The binder covers a largely helical surface of a MOR1-like protein from rosids, where hydrophobic side chains lie between loops and charged residues. The complexes described here are computer models, and every outcome is a prediction drawn from them, not a measurement.

Target: METEKLSEKPEDIEPAEMSLEEIESRLGSLIQEDVISQLKSAVWKERLEAISSLKQQVEGLQDLDRSVEILIYLLCTLPGWNEKNVQVQQQVIEVITYLASSATKFPKKCVVLCLLGKYKFYSHFPITCF

Starting minibinder, 86 residues: DELKRRLRRFVKKLYRELIEEVSEYPDNSEFSELASMFKEFISENVEEFIKEIEDDEDIDDEEVEIFFAKLRLRLKIFLAYMRKNQ

Folding the sequences together gives this model.
């Protein structure tokens, strides 16, 4: 089992892992629940509709700094950096770009999450393959 | 081939920009740590992308541009962070 992955490698400890259940809980009503379900779809058109809807909701937020961390966690998990559909990935990039440019303070944790593009990088999973 | 050379030159420019910016904050070990992580994982992503190109995927210019955009976004985010937290 994972007896104590307090591995403390500097590259491994910056962002805490957060389960999708935790992410959804912390999102609360910030993003419509059906959008989250659509991001999980195996059908790329549904994922595209979801990310487009997410983008609109994010662009309507007034206090972005309160939400940027959880939104980055979401986007790095679903559809994540491993999204294979080019149209969906372009939209993900646009939302992350908006967050990074519009937030007054963009946390270090978010920098690391975006940089690594994985929620499980210290297990050596090639996220870009999946 | 020519695409691989473009990728490697693009990455070299990214690393040069990163190092120049980090050198403006020599006492900040967090920035140096982040820079090291940037270089390590970006290099892995580039090598994996090169393998996809070689494995007979029909990689078109749009897919290459998306890959470049993801790399530049990561650098932009890091540079913005350093400037806001200096």
């Amino acid at each position: 089992m994972e007896t104590e992955k307090l591995s403390e490698k500097p590259e491994d400890i910056e962002p805490a892992e957060m389960s999708l259940e935790e992410i959804e809980s912390r999102l609360g009503s910030l993003i419509q629940e059906d959008v989250i379900s659509q991001l999980k779809s195996a059908v790329w058109k549904e994922r595209l509709e979801a990310i487009s809807s997410l983008k609109q909701q994010v662009e309507g937020l007034q206090d972005l700094d309160r939400s940027v961390e959880i939104l980055i966690y979401l986007l790095c998990t679903l559809p994540g950096w491993n999204e294979k559909n080019v149209q969906v990935q372009q939209q993900v990039i646009e939302v992350i770009t908006y967050l990074a440019s519009s937030a007054t303070k963009f946390p270090k944790k978010c920098v690391v999450l975006c940089l690594l593009g994985k929620y499980k990088f210290y297990s050596h999973f090639p996220i870009t393959c999946f | 081939d020519e695409l691989k050379r473009r990728l490697r030159r693009f990455v070299k420019k990214l690393y040069r920009e990163l190092i120049e910016e980090v050198s403006e904050y020599p006492d900040n070990s967090e920035f140096s740590e982040l820079a090291s992580m940037f270089k390590e994982f970006i290099s892995e992503n580039v090598e994996e992308f090169i393998k996809e190109i070689e494995d007979d995927e029909d990689i078109d210019d749009e897919e290459v541009e998306i890959f470049f955009a993801k790399l530049r976004l990561r650098l932009k985010i890091f540079l913005a962070y350093m400037r806001k937290n200096q």

The binder's second and third helices face this surface. Below, residues belong to the binder unless marked as the target's, and replacements are carried forward only where stated.

## Candidate 1

True or false: would lysine in place of Glu33, with histidine in place of Arg74, favor binding?

Prediction: False; modelled binding weakens. Arg74 lies against target Trp81 and Leu115 and hydrogen-bonds to the target's backbone, which histidine may be too short to reach. The variant cannot be placed reliably, and either replacement could be responsible.

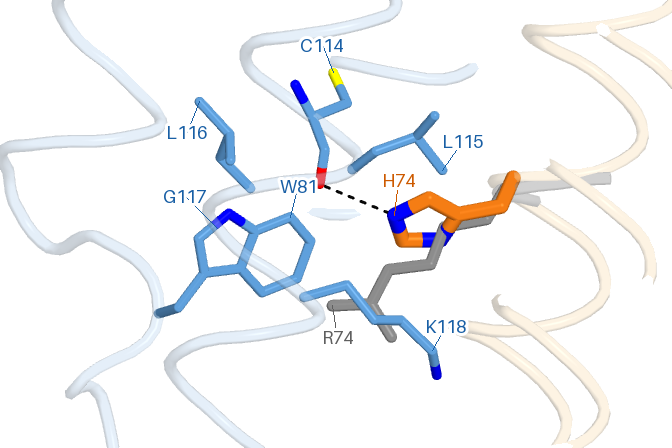
Histidine (orange) in place of Arg74 (gray), near target Trp81, Cys114 and Leu115 (blue). In every panel, a dashed line is a polar contact in that particular model; some don't hold up in repeat predictions, and the text doesn't count them.

## Candidate 2

Do tyrosines in place of Glu33 and Glu44 hurt binding?

Prediction: Yes, computed binding suffers greatly, and no dependable pose emerges. Glu33 only grazes target Lys108 and Glu44 has no lasting contact, so the old contacts do not explain the loss.

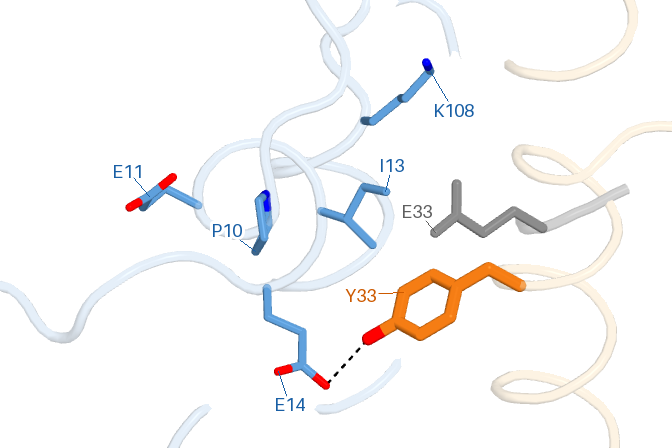
Tyrosine in place of Glu33, near target Ile13 and Lys108.

## Candidate 3

With asparagine in place of Glu40 and alanine in place of Glu52, is the binder stronger or weaker?

Prediction: Neither; it is expected to bind about equally. Neither position steadily engages the target before or after, although the binder shifts and Glu30 loses its salt bridge to target Lys108.

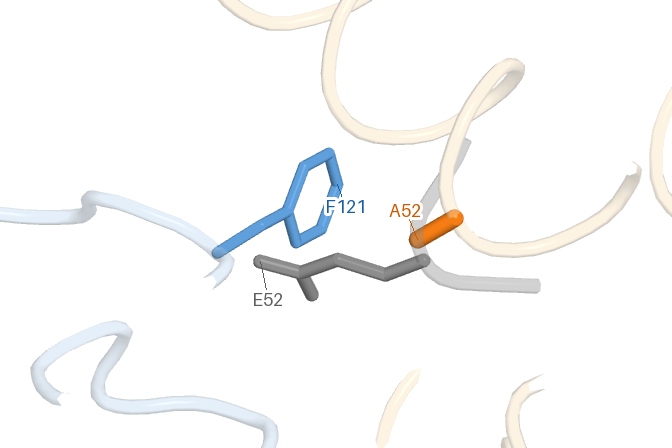
Alanine in place of Glu52, near target Phe121, with the old binder overlaid on the new pose.

## Candidate 4

Before tyrosines in place of Leu34 and Asn45 go on the order sheet, do they hurt binding?

Prediction: Yes, modelled binding suffers badly. Leu34 rests on target Lys108, while Asn45 has no steady partner. A bulky ring may crowd the interface, but the variant's position is too uncertain to tell.

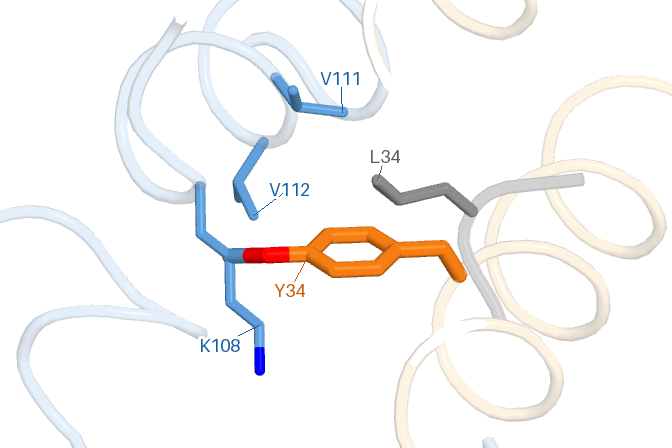
Tyrosine in place of Leu34, near target Lys108, Val111 and Val112.

## Candidate 5

What is the effect of proline in place of Ser29 and valine in place of Leu73?

Prediction: Favorable; computed binding improves, and both are kept. Valine retains leucine's contacts with target Trp81, Ile93 and Thr97, releasing target Ile96, while Ile66 gains target Gln89 and Ile93. A smaller side chain may let the third helix settle, though Pro29 could contribute without steady contact.

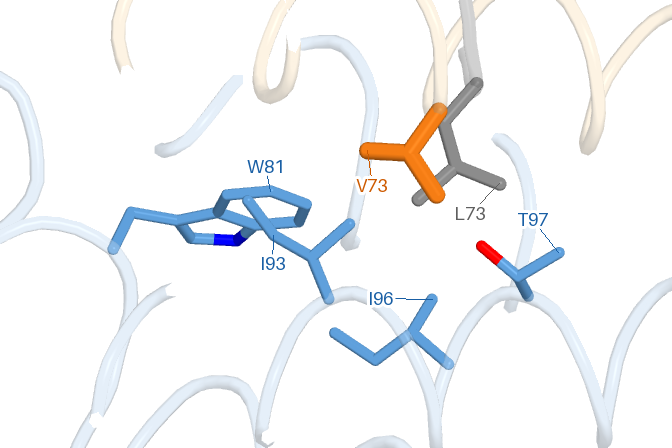
Valine in place of Leu73, among target Trp81, Ile93, Ile96 and Thr97.

## Candidate 6

Tryptophan in place of Glu62 and isoleucine in place of Tyr81: helps, hurts, or neutral?

Prediction: Hurts, with a large expected loss. Glu62 meets target Val86, and Tyr81 covers target Pro107, Lys108 and Val111. The variant has no trustworthy pose, perhaps because both ends of the third helix are disturbed.

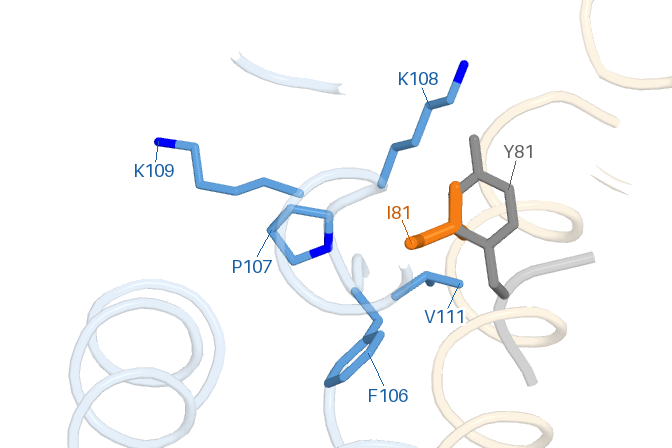
Isoleucine in place of Tyr81, overlaid on the earlier pose near target Pro107, Lys108 and Val111.

## Candidate 7

True or false: would leucine in place of Ile66, with alanine in place of Val73, favor binding?

Prediction: True; modelled binding improves, making this the running best. Leu66 keeps target Val86 and Gln89, and Ala73 keeps target Trp81 and Ile93. Both shed other contacts, while Lys84 gains target Ser101, suggesting that the helix's overall fit matters more than local bulk.

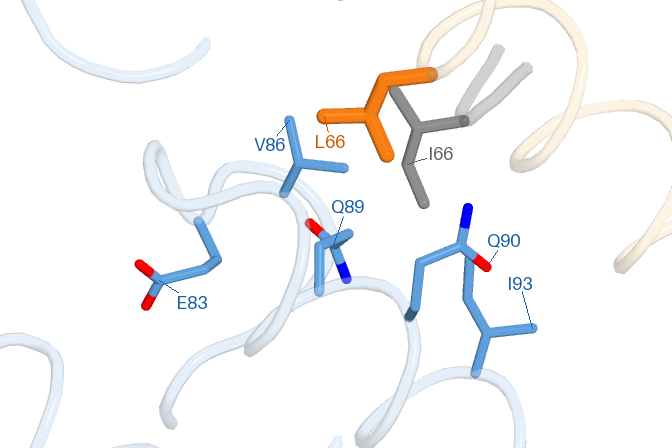
Leucine in place of Ile66, near target Val86, Gln89 and Ile93.

## Candidate 8

Do glutamine in place of Glu48 and methionine in place of Tyr81 hurt binding?

Prediction: Yes, computed binding falls sharply. Position 48 has no steady contact either way. Tyrosine lies on target Lys108 and Val111, whereas methionine, in a shifted pose, meets target Ala100, Phe106 and Val111. Losing the flat ring against the lysine may be the cost.

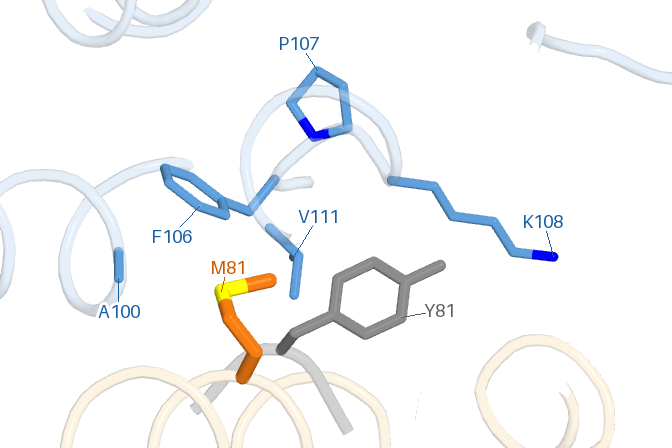
Methionine in place of Tyr81, near target Phe106, Lys108 and Val111.

## Candidate 9

With leucine in place of Phe38 and aspartate in place of Ala73, is the binder stronger or weaker?

Prediction: Much weaker in the model. Position 38 still touches target Leu115, but the binder moves, position 73 loses target Trp81, and Leu66 and Lys70 lose target Gln89. A charge beside hydrophobic target Ile93 is a plausible cause.

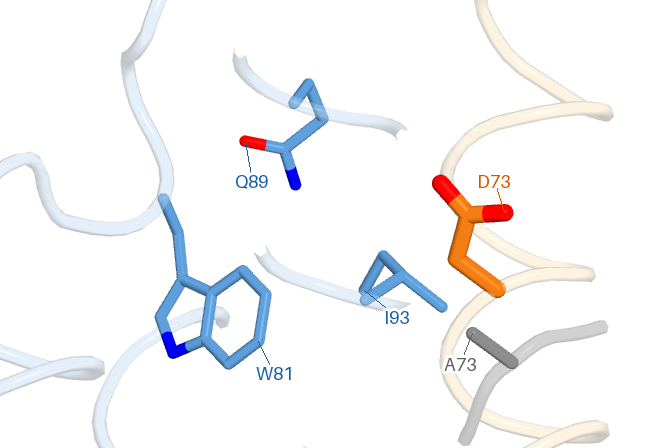
Aspartate in place of Ala73, near target Trp81 and Ile93.

## Candidate 10

Before ordering asparagine in place of Glu52 and glutamate in place of Lys76, should we expect harm?

Prediction: Yes, computed binding suffers. Neither position holds the target before or after. Arg74 stops packing against target Cys114, but the contacts offer little explanation.

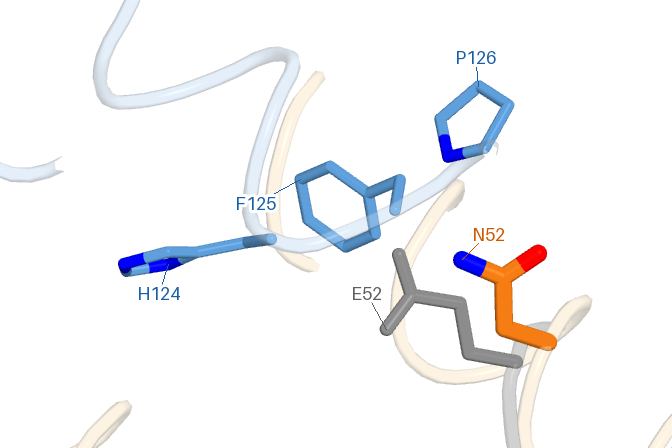
Asparagine in place of Glu52, near target His124 and Phe125.

## Candidate 11

How would you characterize aspartate in place of Arg74?

Prediction: Very unfavorable for modelled binding. Arginine touches target Trp81 and hydrogen-bonds to the backbone of target Cys114 and Leu115. Aspartate gives these up as the binder shifts, and a new salt bridge to target Lys118 and hydrogen bond to target Tyr119 do not compensate. This site appears to want a long hydrogen-bond donor.

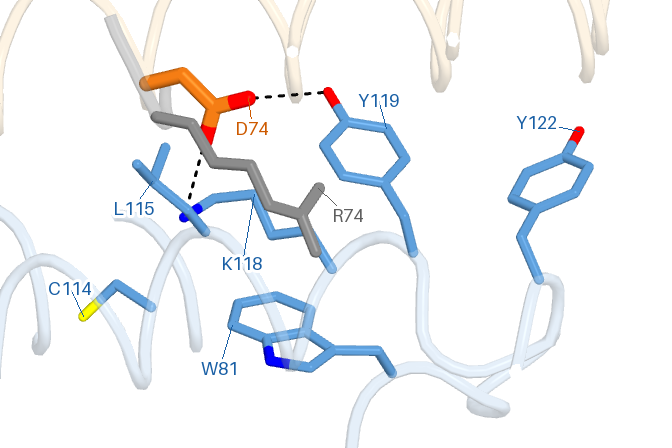
Aspartate in place of Arg74, near target Trp81, Leu115, Lys118 and Tyr119.

## Candidate 12

Methionine in place of Phe41: helps, hurts, or neutral?

Prediction: Helps computed binding, and is carried forward. Phenylalanine touches target Leu115 and Leu116, methionine only the former. Glu30 regains its salt bridge to target Lys108 and Glu33 reaches target Ile13, though Arg74 loses its bond to target Cys114. A flexible side chain may seat the second helix better.

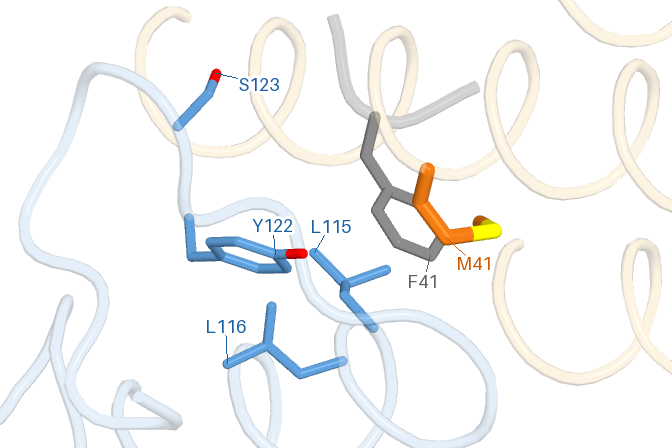
Methionine in place of Phe41, near target Leu115 and Leu116.

## Candidate 13

True or false: would valine in place of Glu62, with glycine in place of Lys84, favor binding?

Prediction: False; binding is expected to weaken. Lys84 hydrogen-bonds to the backbone of target Ala100, Ser101 and Ala103, whereas glycine only brushes target Thr104. Position 62 also loosens from target Val86, so either change may matter.

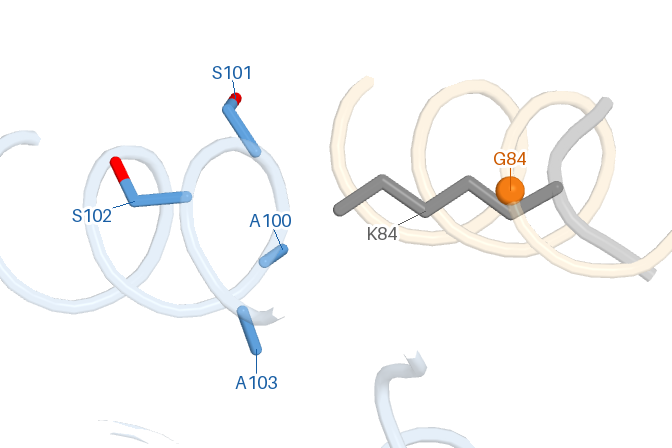
Glycine in place of Lys84, near target Ala100, Ser101 and Ala103.

## Candidate 14

Do asparagine in place of Glu62 and glutamate in place of Lys84 hurt binding?

Prediction: Yes, modelled binding declines. Both positions lose their hold on the target. Unlike lysine, glutamate cannot donate hydrogen bonds to backbone carbonyls, which may explain part of the loss.

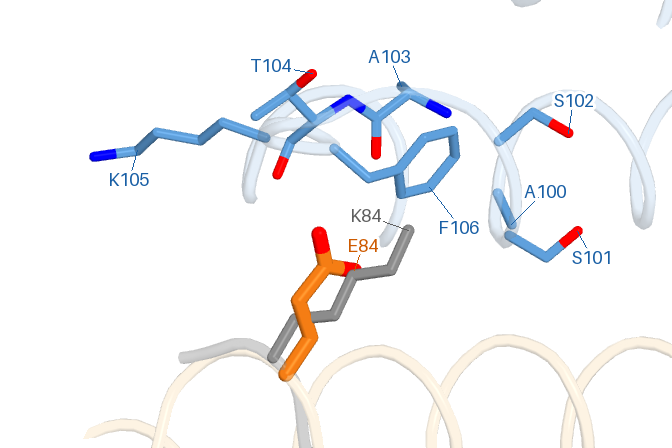
Glutamate in place of Lys84, near target Ser101 and Ala103.

## Candidate 15

With valine in place of Lys84 and phenylalanine in place of Asn85, is the binder stronger or weaker?

Prediction: Far weaker, as computed. Valine makes none of lysine's backbone bonds, and phenylalanine, like asparagine, merely skims target Phe106. Glu30's salt bridge also disappears. With Glu62 intact this time, suspicion falls more firmly on losing Lys84.

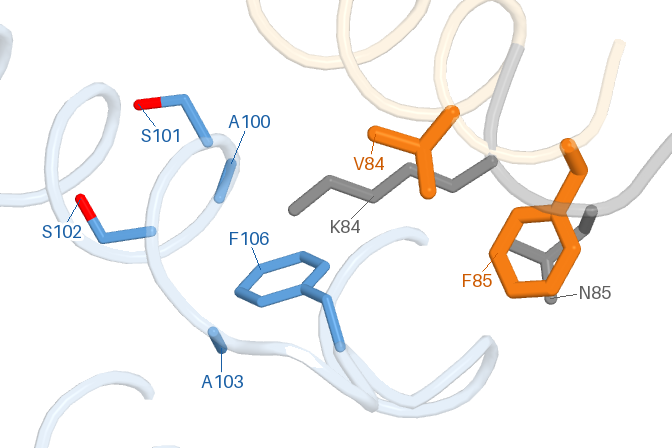
Valine in place of Lys84 and phenylalanine in place of Asn85, near target Ser101 and Phe106.

## Candidate 16

Before tyrosine in place of Phe38 and serine in place of Lys70 are ordered, do they hurt binding?

Prediction: No, modelled binding improves, giving a new running best. Tyr38 stays on target Leu115. Ser70 still touches target Trp81, but drops lysine's hydrogen bond to it and the contact with target Gln89. Elsewhere, Leu34 gains target Val111 and Asn45 bonds to the backbone of target Tyr119. The smaller serine may permit a closer fit, although neither replacement is tested alone.

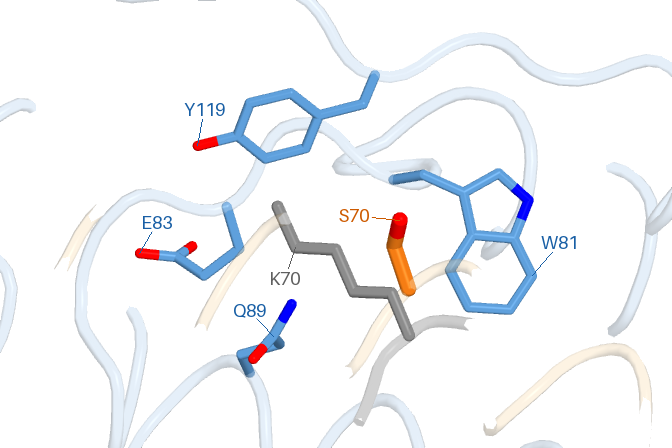
Serine in place of Lys70, near target Trp81, Gln89 and Tyr119.

## Candidate 17

What is the effect of aspartate in place of Glu63 and tryptophan in place of Tyr81?

Prediction: Unfavorable; computed binding suffers. Glu63 forms a salt bridge with the target's Lys84 and lies against target Tyr119, Phe121 and Tyr122; the shorter aspartate loses all of these. Tryptophan keeps tyrosine's partners and adds a hydrogen bond to the backbone of target Phe106.

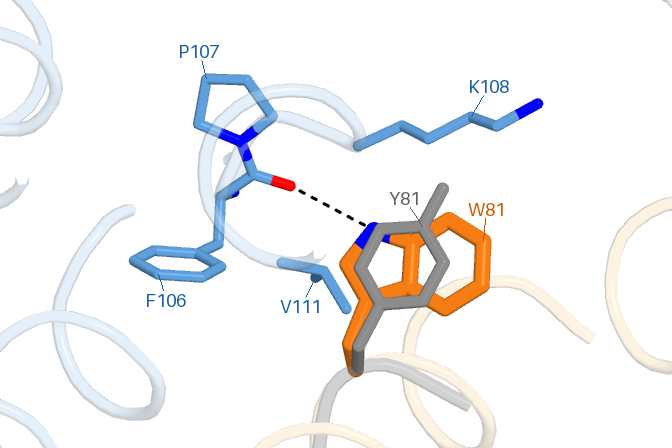
Tryptophan in place of Tyr81, near target Phe106, Lys108 and Val111.

## Candidate 18

Leucine in place of Met37 and tryptophan in place of Tyr81: helps, hurts, or neutral?

Prediction: Hurts expected binding. Leucine keeps target Val112 and adds target Leu115, and tryptophan again bonds to target Phe106. However, Asn45 loses target Tyr119 and Phe49 loses target Phe121, which may outweigh those gains.

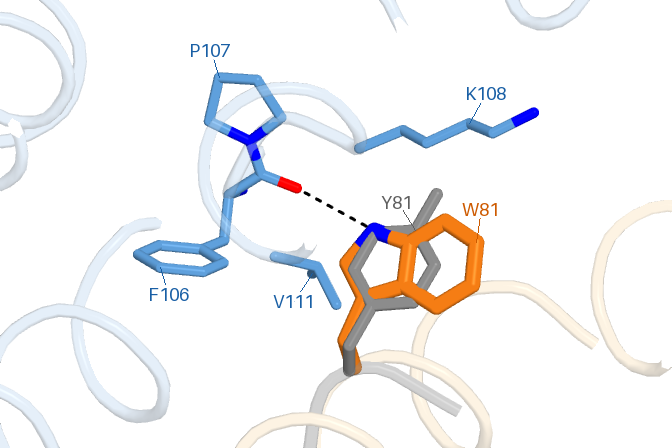
Tryptophan in place of Tyr81, beside target Phe106, Pro107 and Lys108.

## Candidate 19

True or false: would tryptophan in place of Tyr81, on its own, favor binding?

Prediction: False; modelled binding drops steeply. The local contacts do not explain this, since they persist alongside the added hydrogen bond. Leu34 loses target Val111, and Glu52 loses its bonds to target Ser123 and His124, so the larger ring may disturb the fit elsewhere.

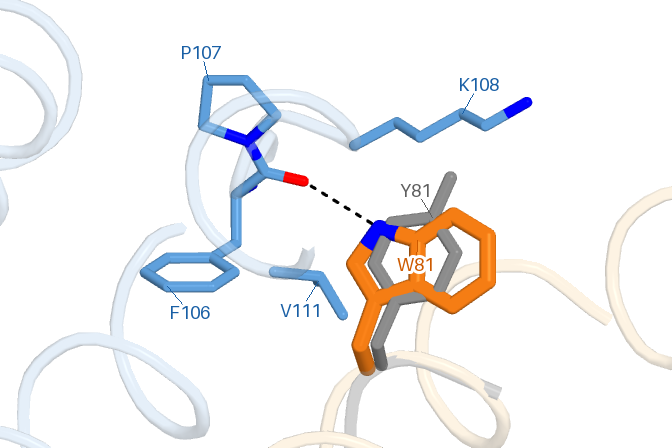
Tryptophan in place of Tyr81, with target Phe106, Lys108 and Val111.

## The overall best

Candidate 16 is predicted to bind far better than the starting design, with a confidently modelled interface. It carries Pro29, Tyr38, Met41, Leu66, Ser70 and Ala73.

Final sequence: DELKRRLRRFVKKLYRELIEEVSEYPDNPEFSELASMYKEMISENVEEFIKEIEDDEDIDDEEVELFFASLRARLKIFLAYMRKNQ

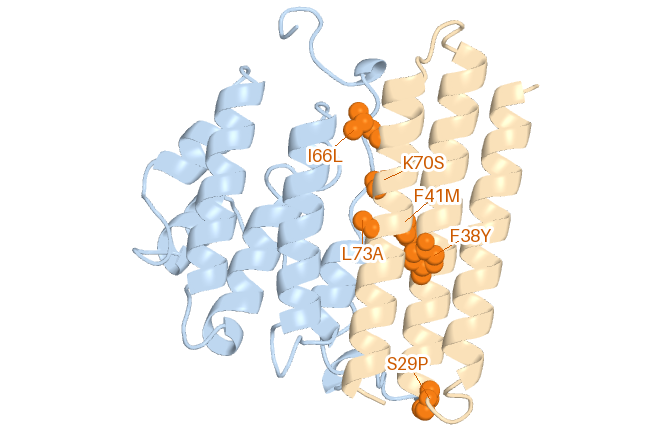
The final complex, with the target pale blue, the binder pale orange and the replaced side chains as orange spheres.

The predictions favor a third helix anchored by Arg74, a long donor that reaches the target's backbone around Cys114; by Tyr81, a flat ring against target Phe106, Lys108 and Val111; and probably by Lys84, which bonds to the backbone of target Ser101 and Ala103. Leu66 and Ile77 supply hydrophobic packing, and Glu63 has the length to reach the target's Lys84. Small residues at 70 and 73 appear to suit target Trp81, though that evidence comes from paired replacements.

On the second helix, the models favor flexible methionine at 41, joining Leu34, Met37 and Tyr38 over target Val111, Val112 and Leu115, with glutamates beside target Lys108. They argue against aspartate at 74 and tryptophan at 81 and, less directly, against a negative charge at 73, nonaromatic residues at 81 and removing the binder's Lys84.